Substitutions in a nanobody against a DUF5348 domain-containing protein

The nanobody covered a patch of strands and neighbouring loops on the DUF5348 domain-containing protein of Candidatus Hakubella thermalkaliphila. There, tyrosine, isoleucine and valine side chains lay among glutamates and arginines, and the starting design met them with its framework and all three CDR loops.

Target sequence: MMREGVLRYDADLDRWCYDEGDARESLYCGEVIAVRITDHFLWGRVEMDRRRDWYCIFRGKNETVVTLRKGNWYPARMKD

Starting nanobody: EVQLVESGGGLVQAGGSLRLSCVASGITLSEYNMAWYRQPPGNERDWVATITVESIYYADSVKGRFTVSRDNAKNTLYLQMNSLEPEDTATYYCWDSDDRIWGQGTLVTVSS

Here is the predicted structure of the unmutated complex.
């Protein structure tokens, strides 16, 4: 089952959250998520560095890494 | 330059134990967020565990069986793997979450 939502930064928690309108969940390291960075969804896993900057490690041969920018909202999908 | 070198992999019977090492150079490992990932044959890399300065997080599939630790004097990250199952067969990688660098990997094969 595919869940539809938005990734956005919660400044009170100092943590990224997955928000599907009526529910909000904190992200944890290693969670699988699809994120639309430009024009399509890419599947990957989330991690954070020691300054608590979060990023996605996307699936694929190159395993492209993209930082989540705190001022942005990202369309996202999670599996049930 | 940052380098991560994993070792300690090998062939082990189901129910057995192994300890993997990831020796870091070019960083002070105790100050860094680090992770273990694994790649089963023919599959994508899968998250195993992440260690931060404050906490350690484990994938549900390994919780209670695997333990991450550090030895600051040796600048080494460890993965203690107990009660190994055939499904744990994979190449294991350490990941430097701060510099975003993979190690070279070490192969673990668990036979039934």
């Amino acid at each position: 089952m595919m869940r539809e939502g938005v990734l956005r930064y919660d400044a009170d928690l100092d943590r990224w959250c997955y928000d599907e309108g009526d529910a909000r969940e904190s992200l944890y390291c290693g969670e699988v998520i699809a994120v639309r960075i430009t024009d399509h969804f890419l599947w990957g896993r989330v991690e954070m560095d020691r300054r608590r900057d979060w990023y996605c490690i996307f699936r694929g041969k190159n395993e492209t890494v993209v930082t989540l920018r705190k001022g942005n909202w990202y369309p996202a999908r999670m599996k049930d | 330059e940052v380098q991560l070198v994993e070792s300690g992999g090998g062939l082990v019977q189901a129910g057995g134990s192994l300890r993997l090492s990831c020796v870091a150079s070019g960083i002070t490992l105790s100050e860094y967020n680090m992770a273990w990932y694994r790649q089963p044959p023919g599959n994508e890399r899968d998250w195993v565990a992440t260690i931060t300065v404050e906490s350690i997080y484990y994938a549900d599939s390994v919780k209670g069986r695997f333990t991450v630790s550090r030895d600051n004097a040796k600048n080494t990250l460890y993965l203690q793997m107990n009660s190994l199952e055939p499904e744990d067969t994979a190449t294991y990688y350490c990941w430097d979450s701060d510099d975003r660098i993979w190690g070279q990997g070490t192969l673990v094969t668990v036979s039934s």

All structures and effects on binding were computed estimates, presumably reasonable but never measured. A script chose the substitutions, and each variant was built from and compared with the best design so far, called the reference. Numbering runs sequentially along each chain, without an antibody scheme. Target residues are always labelled as such; all others belong to the binder.

1. The T50R, S97A variant looked like an improvement in the prediction. In CDR2, T50 had hydrogen bonded to target E47; the longer, positive arginine formed a salt bridge with it and reached the backbone of target M48. In CDR3, position 97 held target Y55 through its backbone, needing no hydroxyl. The new charge pair plausibly helped, though neither substitution was tested alone. Both were carried forward.

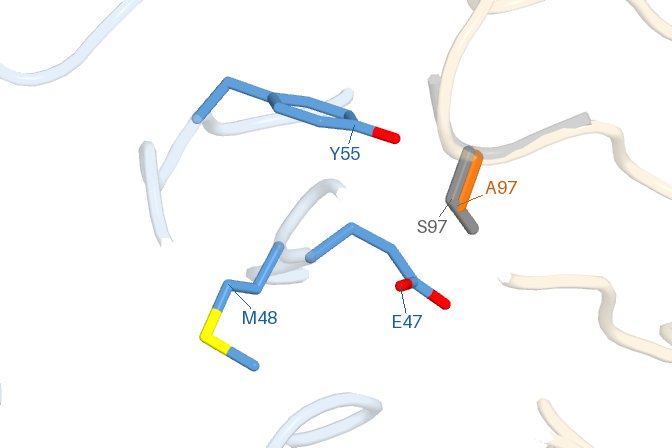
S97A beside target E47, M48 and Y55, with the old side chain gray, the new one orange and target residues blue. Only one of the repeated predictions is pictured each time, with dashes for its possible hydrogen bonds; the text follows the consensus of the predictions, so the two can differ.

2. With A97M, D98T and R100G made in CDR3, recognition of the target was predicted to deteriorate sharply. No reliable complex emerged. D98 had formed a salt bridge with target R50, while R100 had rested on target Y55 and V65 and hydrogen bonded to target T67. Threonine lacks the charge and glycine the reach, so both attachments probably suffered.

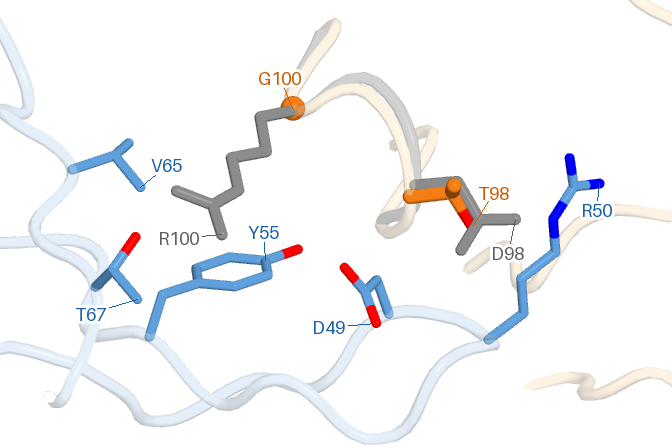
D98T and R100G on the reference pose, with target R50, Y55, V65 and T67.

3. Predicted binding under E31G, R50H and D98N was severely impaired, and the binder could not be placed with confidence. E31 in CDR1 had used only its backbone to bond to target R50. The other two substitutions removed the charges facing target E47 and R50, which seemed the likelier cost.

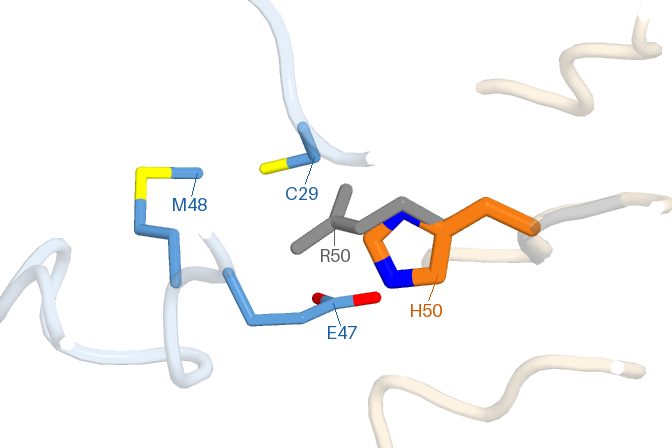
R50H on the reference pose, with target C29, E47 and M48.

4. When Y32H and A97E were applied, contact with the target was expected to weaken greatly. Y32 in CDR1 had leaned against target R50, and A97 had sat by target Y55. The new arrangement was uncertain, but glutamate may have brought unwelcome bulk and negative charge near target E47.

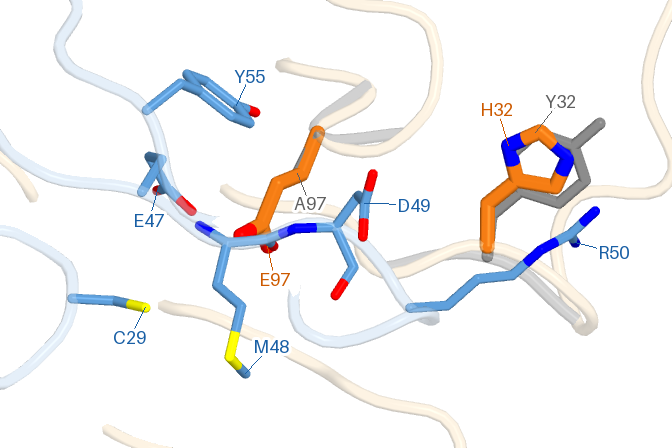
A97E and Y32H on the reference pose, with target E47, D49, R50 and Y55.

5. The computed outcome for W95H, D98L and R100Y, against the reference, was a large loss, with no dependable pose. W95 in CDR3 had covered target E47, Y55 and I57 and hydrogen bonded to that tyrosine. Histidine offers less surface, leucine cannot pair with target R50, and tyrosine lacks arginine's flexibility; any of these could have mattered.

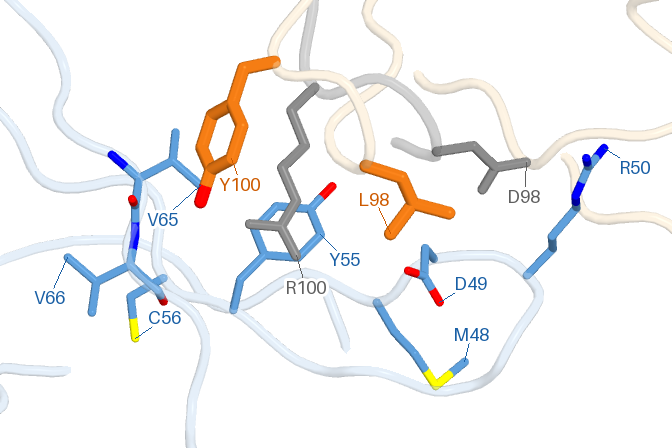
D98L and R100Y on the reference pose, with target D49, R50, Y55 and V65.

6. The W95F, R100P variant looked like a long step backward in predicted binding, and its placement was unresolved. Both original residues had touched target Y55. Phenylalanine lacks tryptophan's hydrogen-bonding ring nitrogen, while proline was unlikely to reach target T67 and may have bent CDR3.

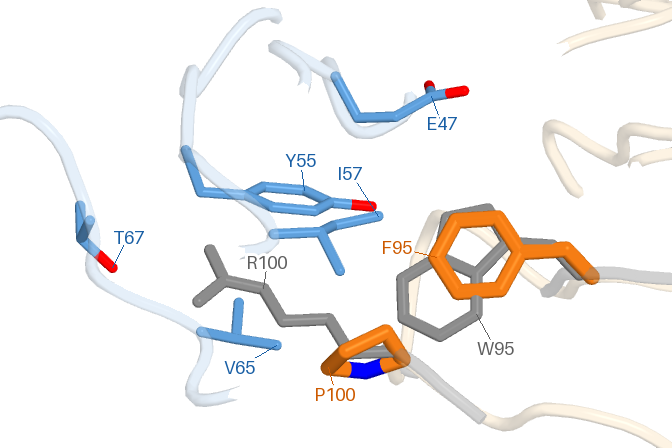
R100P and W95F on the reference pose, with target Y55, I57, V65 and T67.

7. With Y32H, R50T and D98Y in place, modelled recognition deteriorated badly, leaving no trustworthy complex. Threonine at 50 had supported an interface in the starting design, so that reversion seemed an incomplete explanation. Here the salt bridges to target E47 and R50 were given up together, and the ring at 32 changed too.

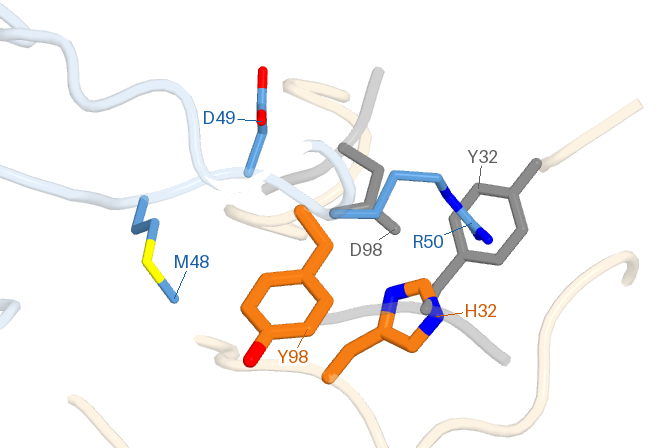
D98Y and Y32H with target M48, D49 and R50.

8. Binding under A35S and A97L was predicted to be heavily impaired. A35 in CDR1 had only grazed target E47, and A97 had bonded to target Y55 through its backbone. Leucine may have crowded that close approach, although there was no credible pose to check and serine could have contributed.

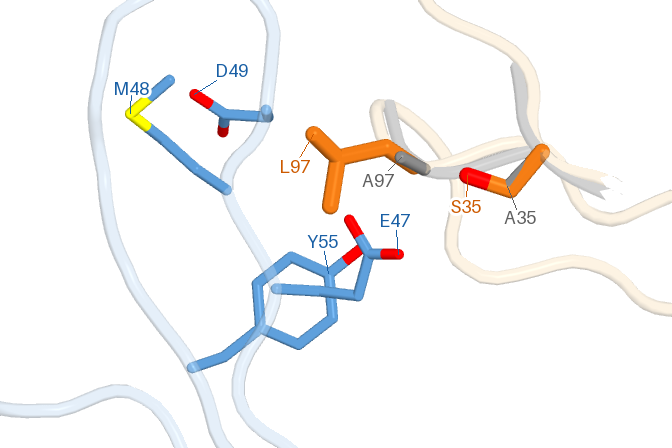
A97L and A35S on the reference pose, with target E47, M48, D49 and Y55.

9. When Y32F, A35L and R100G were applied, computed binding weakened drastically and the binder found no convincing position. Phenylalanine retained a ring for target R50, and leucine added bulk near target E47. Glycine removed the side chain spanning target Y55, V65 and T67, a plausible cost shared with variant 2.

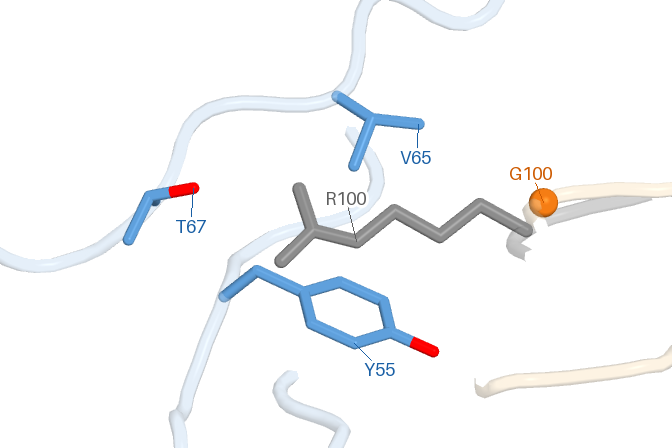
R100G on the reference pose, with target Y55, V65 and T67.

10. The predicted outcome for Y32Q, R50P and R100K was a heavy loss, without a reliable structure. Lysine conserved the charge at 100, but glutamine removed the ring lying against target R50. Proline could not pair with target E47 and may also have distorted CDR2.

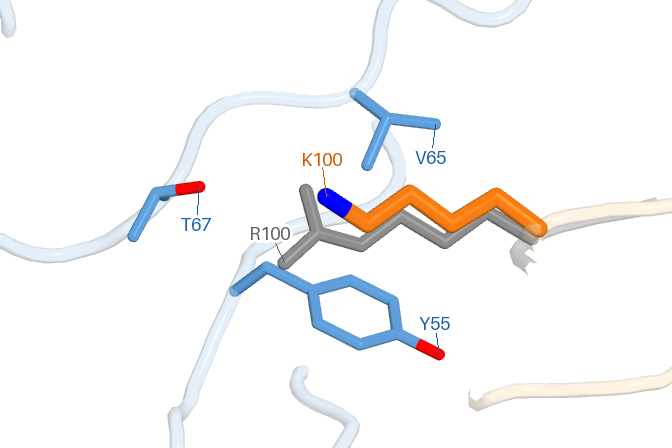
R100K on the reference pose, with target Y55, V65 and T67.

11. The Y32F, N33D, R100K variant looked like a step backward in the model. F32 and D33 still touched target R50, but the hydrogen bonds from N33 to the backbone of target M48 and D49 disappeared, presumably because aspartate lacks the amide donor. K100 stayed against target Y55 and V65, trading the bond to target T67 for a salt bridge with target D49. Variant 1 remained the reference.

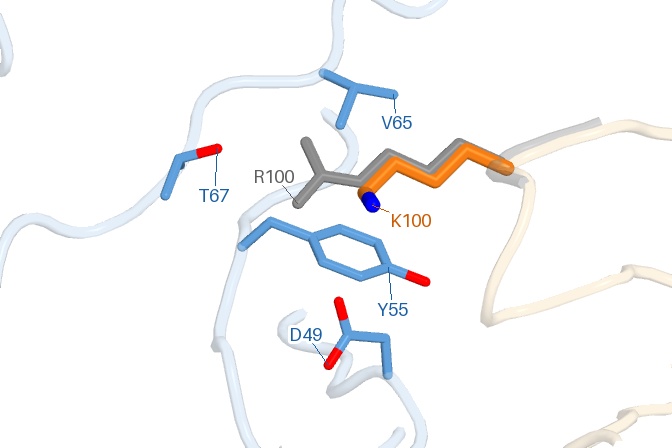
R100K with target D49, Y55, V65 and T67.

12. With E31R, Y32P and D98S made, recognition was predicted to improve. The local contacts did not explain this: R31 put a like charge near target R50, P32 made no lasting contact, and N33 lost contacts. S98 gave up the salt bridge with target R50, though it still touched that residue and their backbones bonded. Framework E44 and D46 gained salt bridges with target R59, perhaps compensating. This became the reference.

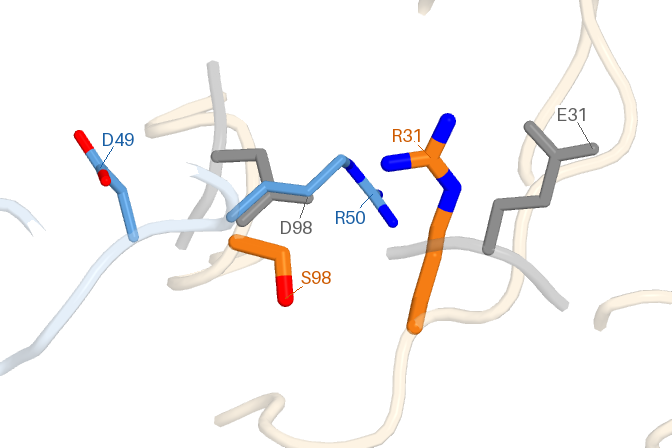
D98S and E31R with target D49 and R50.

13. Modelled binding under R50E and S98Q was greatly impaired, with no clear docking position. Binder R50 had lain against target C29 and G30 and paired with target E47, so reversing its charge probably turned attraction into repulsion. Glutamine may also have disturbed the backbone bond between S98 and target R50.

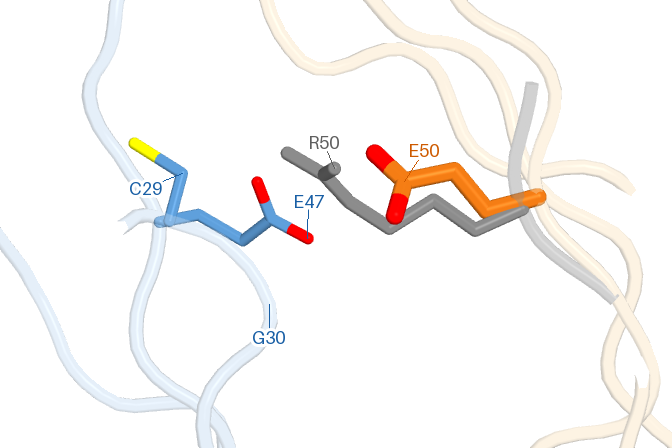
R50E on the reference pose, with target C29, G30 and E47.

14. When A97G and R100L were applied, contact was expected to weaken severely, and the pose became uncertain. In this reference, A97 had touched target E47, and R100 had paired with target D49 while bonding to target T67. Glycine removed the methyl group and may have loosened CDR3; leucine could supply neither polar interaction.

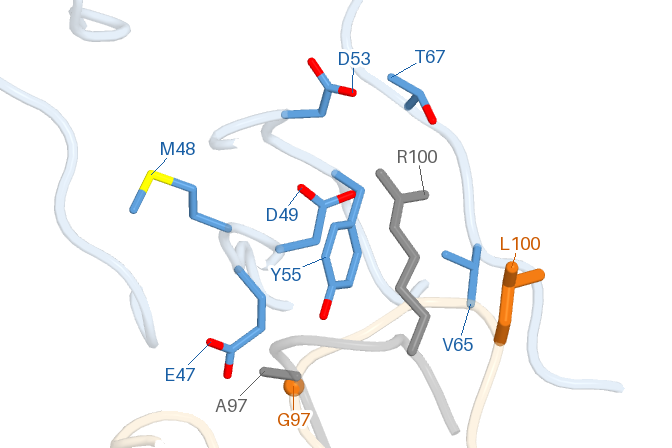
R100L and A97G on the reference pose, with target E47, D49, Y55 and T67.

15. The computed outcome for L29F, S30A and D99Y, relative to the reference, was a loss. All three positions had engaged target R50: L29 by packing, S30 through its backbone and D99 by a salt bridge. Afterwards the two CDR1 residues had no persistent contact and Y99 offered only packing, suggesting a poorer hold on that arginine.

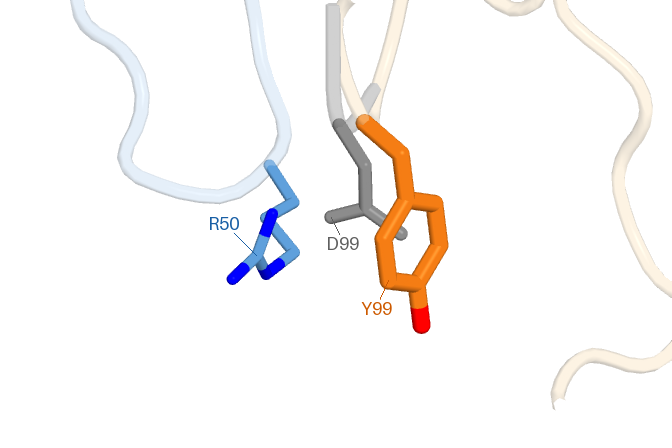
D99Y with target R50.

16. The A97R, S98T, R100W variant looked like a major step backward in predicted binding. No well-defined complex remained. Arginine probably overfilled the space that alanine had occupied beside target E47, despite its complementary charge, and tryptophan could not replace the salt bridge to target D49. The effect of threonine beside target R50 could not be separated.

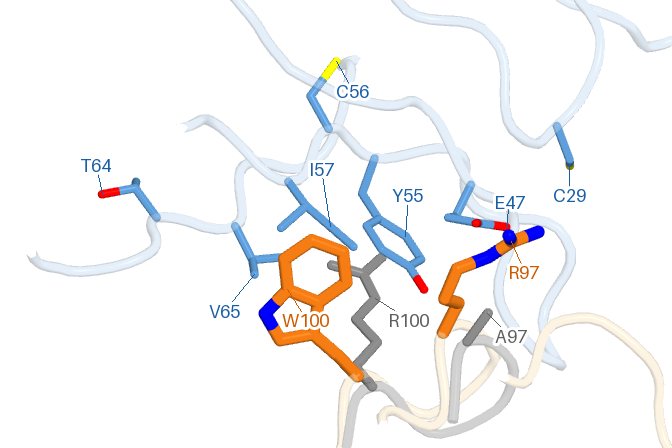
R100W and A97R on the reference pose, with target E47, Y55, I57 and V65.

17. With P32N, A35I and S98D made, recognition was expected to improve. N32 hydrogen bonded to target R50, where proline had offered no steady contact, and the restored D98 regained its salt bridge there. N33 recovered its bonds to the backbone of target M48 and D49, while I35 merely brushed target E47. The richer polar network plausibly explained the gain, and all three substitutions entered the reference.

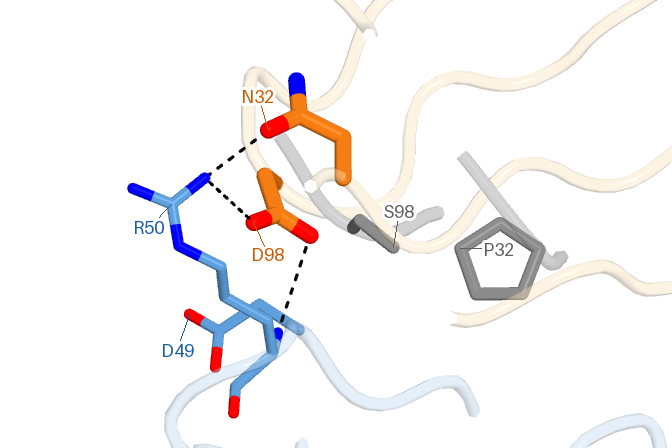
S98D and P32N with target D49 and R50.

18. Predicted binding under N32Y, I35A and I56P was strongly impaired. Y32 lost the hydrogen bond to target R50, and N33 let go of target M48, D49 and R50. A35 still skimmed target E47, and position 56 in CDR2 had no stable contact before or after. New bonds from binder R50 and Y57 to the target backbone apparently did not offset the disruption in CDR1.

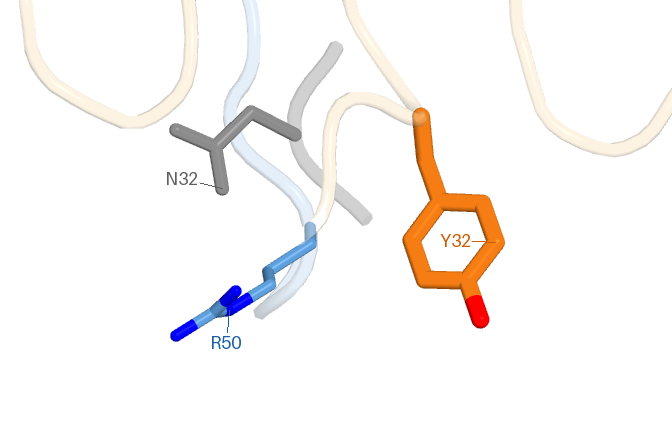
N32Y with target R50.

Variant 17 was the best design overall, differing from the start by E31R, Y32N, A35I, T50R and S97A. It was predicted to be far better than the starting nanobody, with moderate confidence in its interface.

Final nanobody: EVQLVESGGGLVQAGGSLRLSCVASGITLSRNNMIWYRQPPGNERDWVARITVESIYYADSVKGRFTVSRDNAKNTLYLQMNSLEPEDTATYYCWDADDRIWGQGTLVTVSS

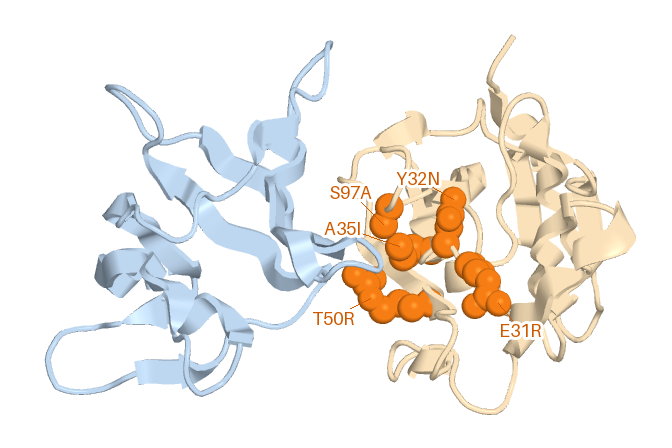
The whole final complex, with the target pale blue, the binder pale orange and side chains that differ from the start as orange spheres.

Over the target's strands, the predictions favored arginine at binder position 50 to pair with target E47, tryptophan at 95 against target Y55 and I57, and arginine at 100 to lie across target Y55 and V65 and reach target T67. Around target M48, D49 and R50, they favored asparagines at 32 and 33 and aspartate at 98, although serine at 98 also appeared in an improved design. The framework, never varied, added hydrogen bonds from Y37 and W102 and salt bridges from E44, R45 and D46 to target R59, E63 and R45, respectively.

Position 97 appeared to need a small side chain, ideally alanine, since every variant with glycine or a bulky residue there fared far worse. The predictions also disfavored variants that removed or reversed the positive charge at 50, put an acid at 33, shrank W95 or replaced R100. Because substitutions always came in groups, each of these preferences remained an inference.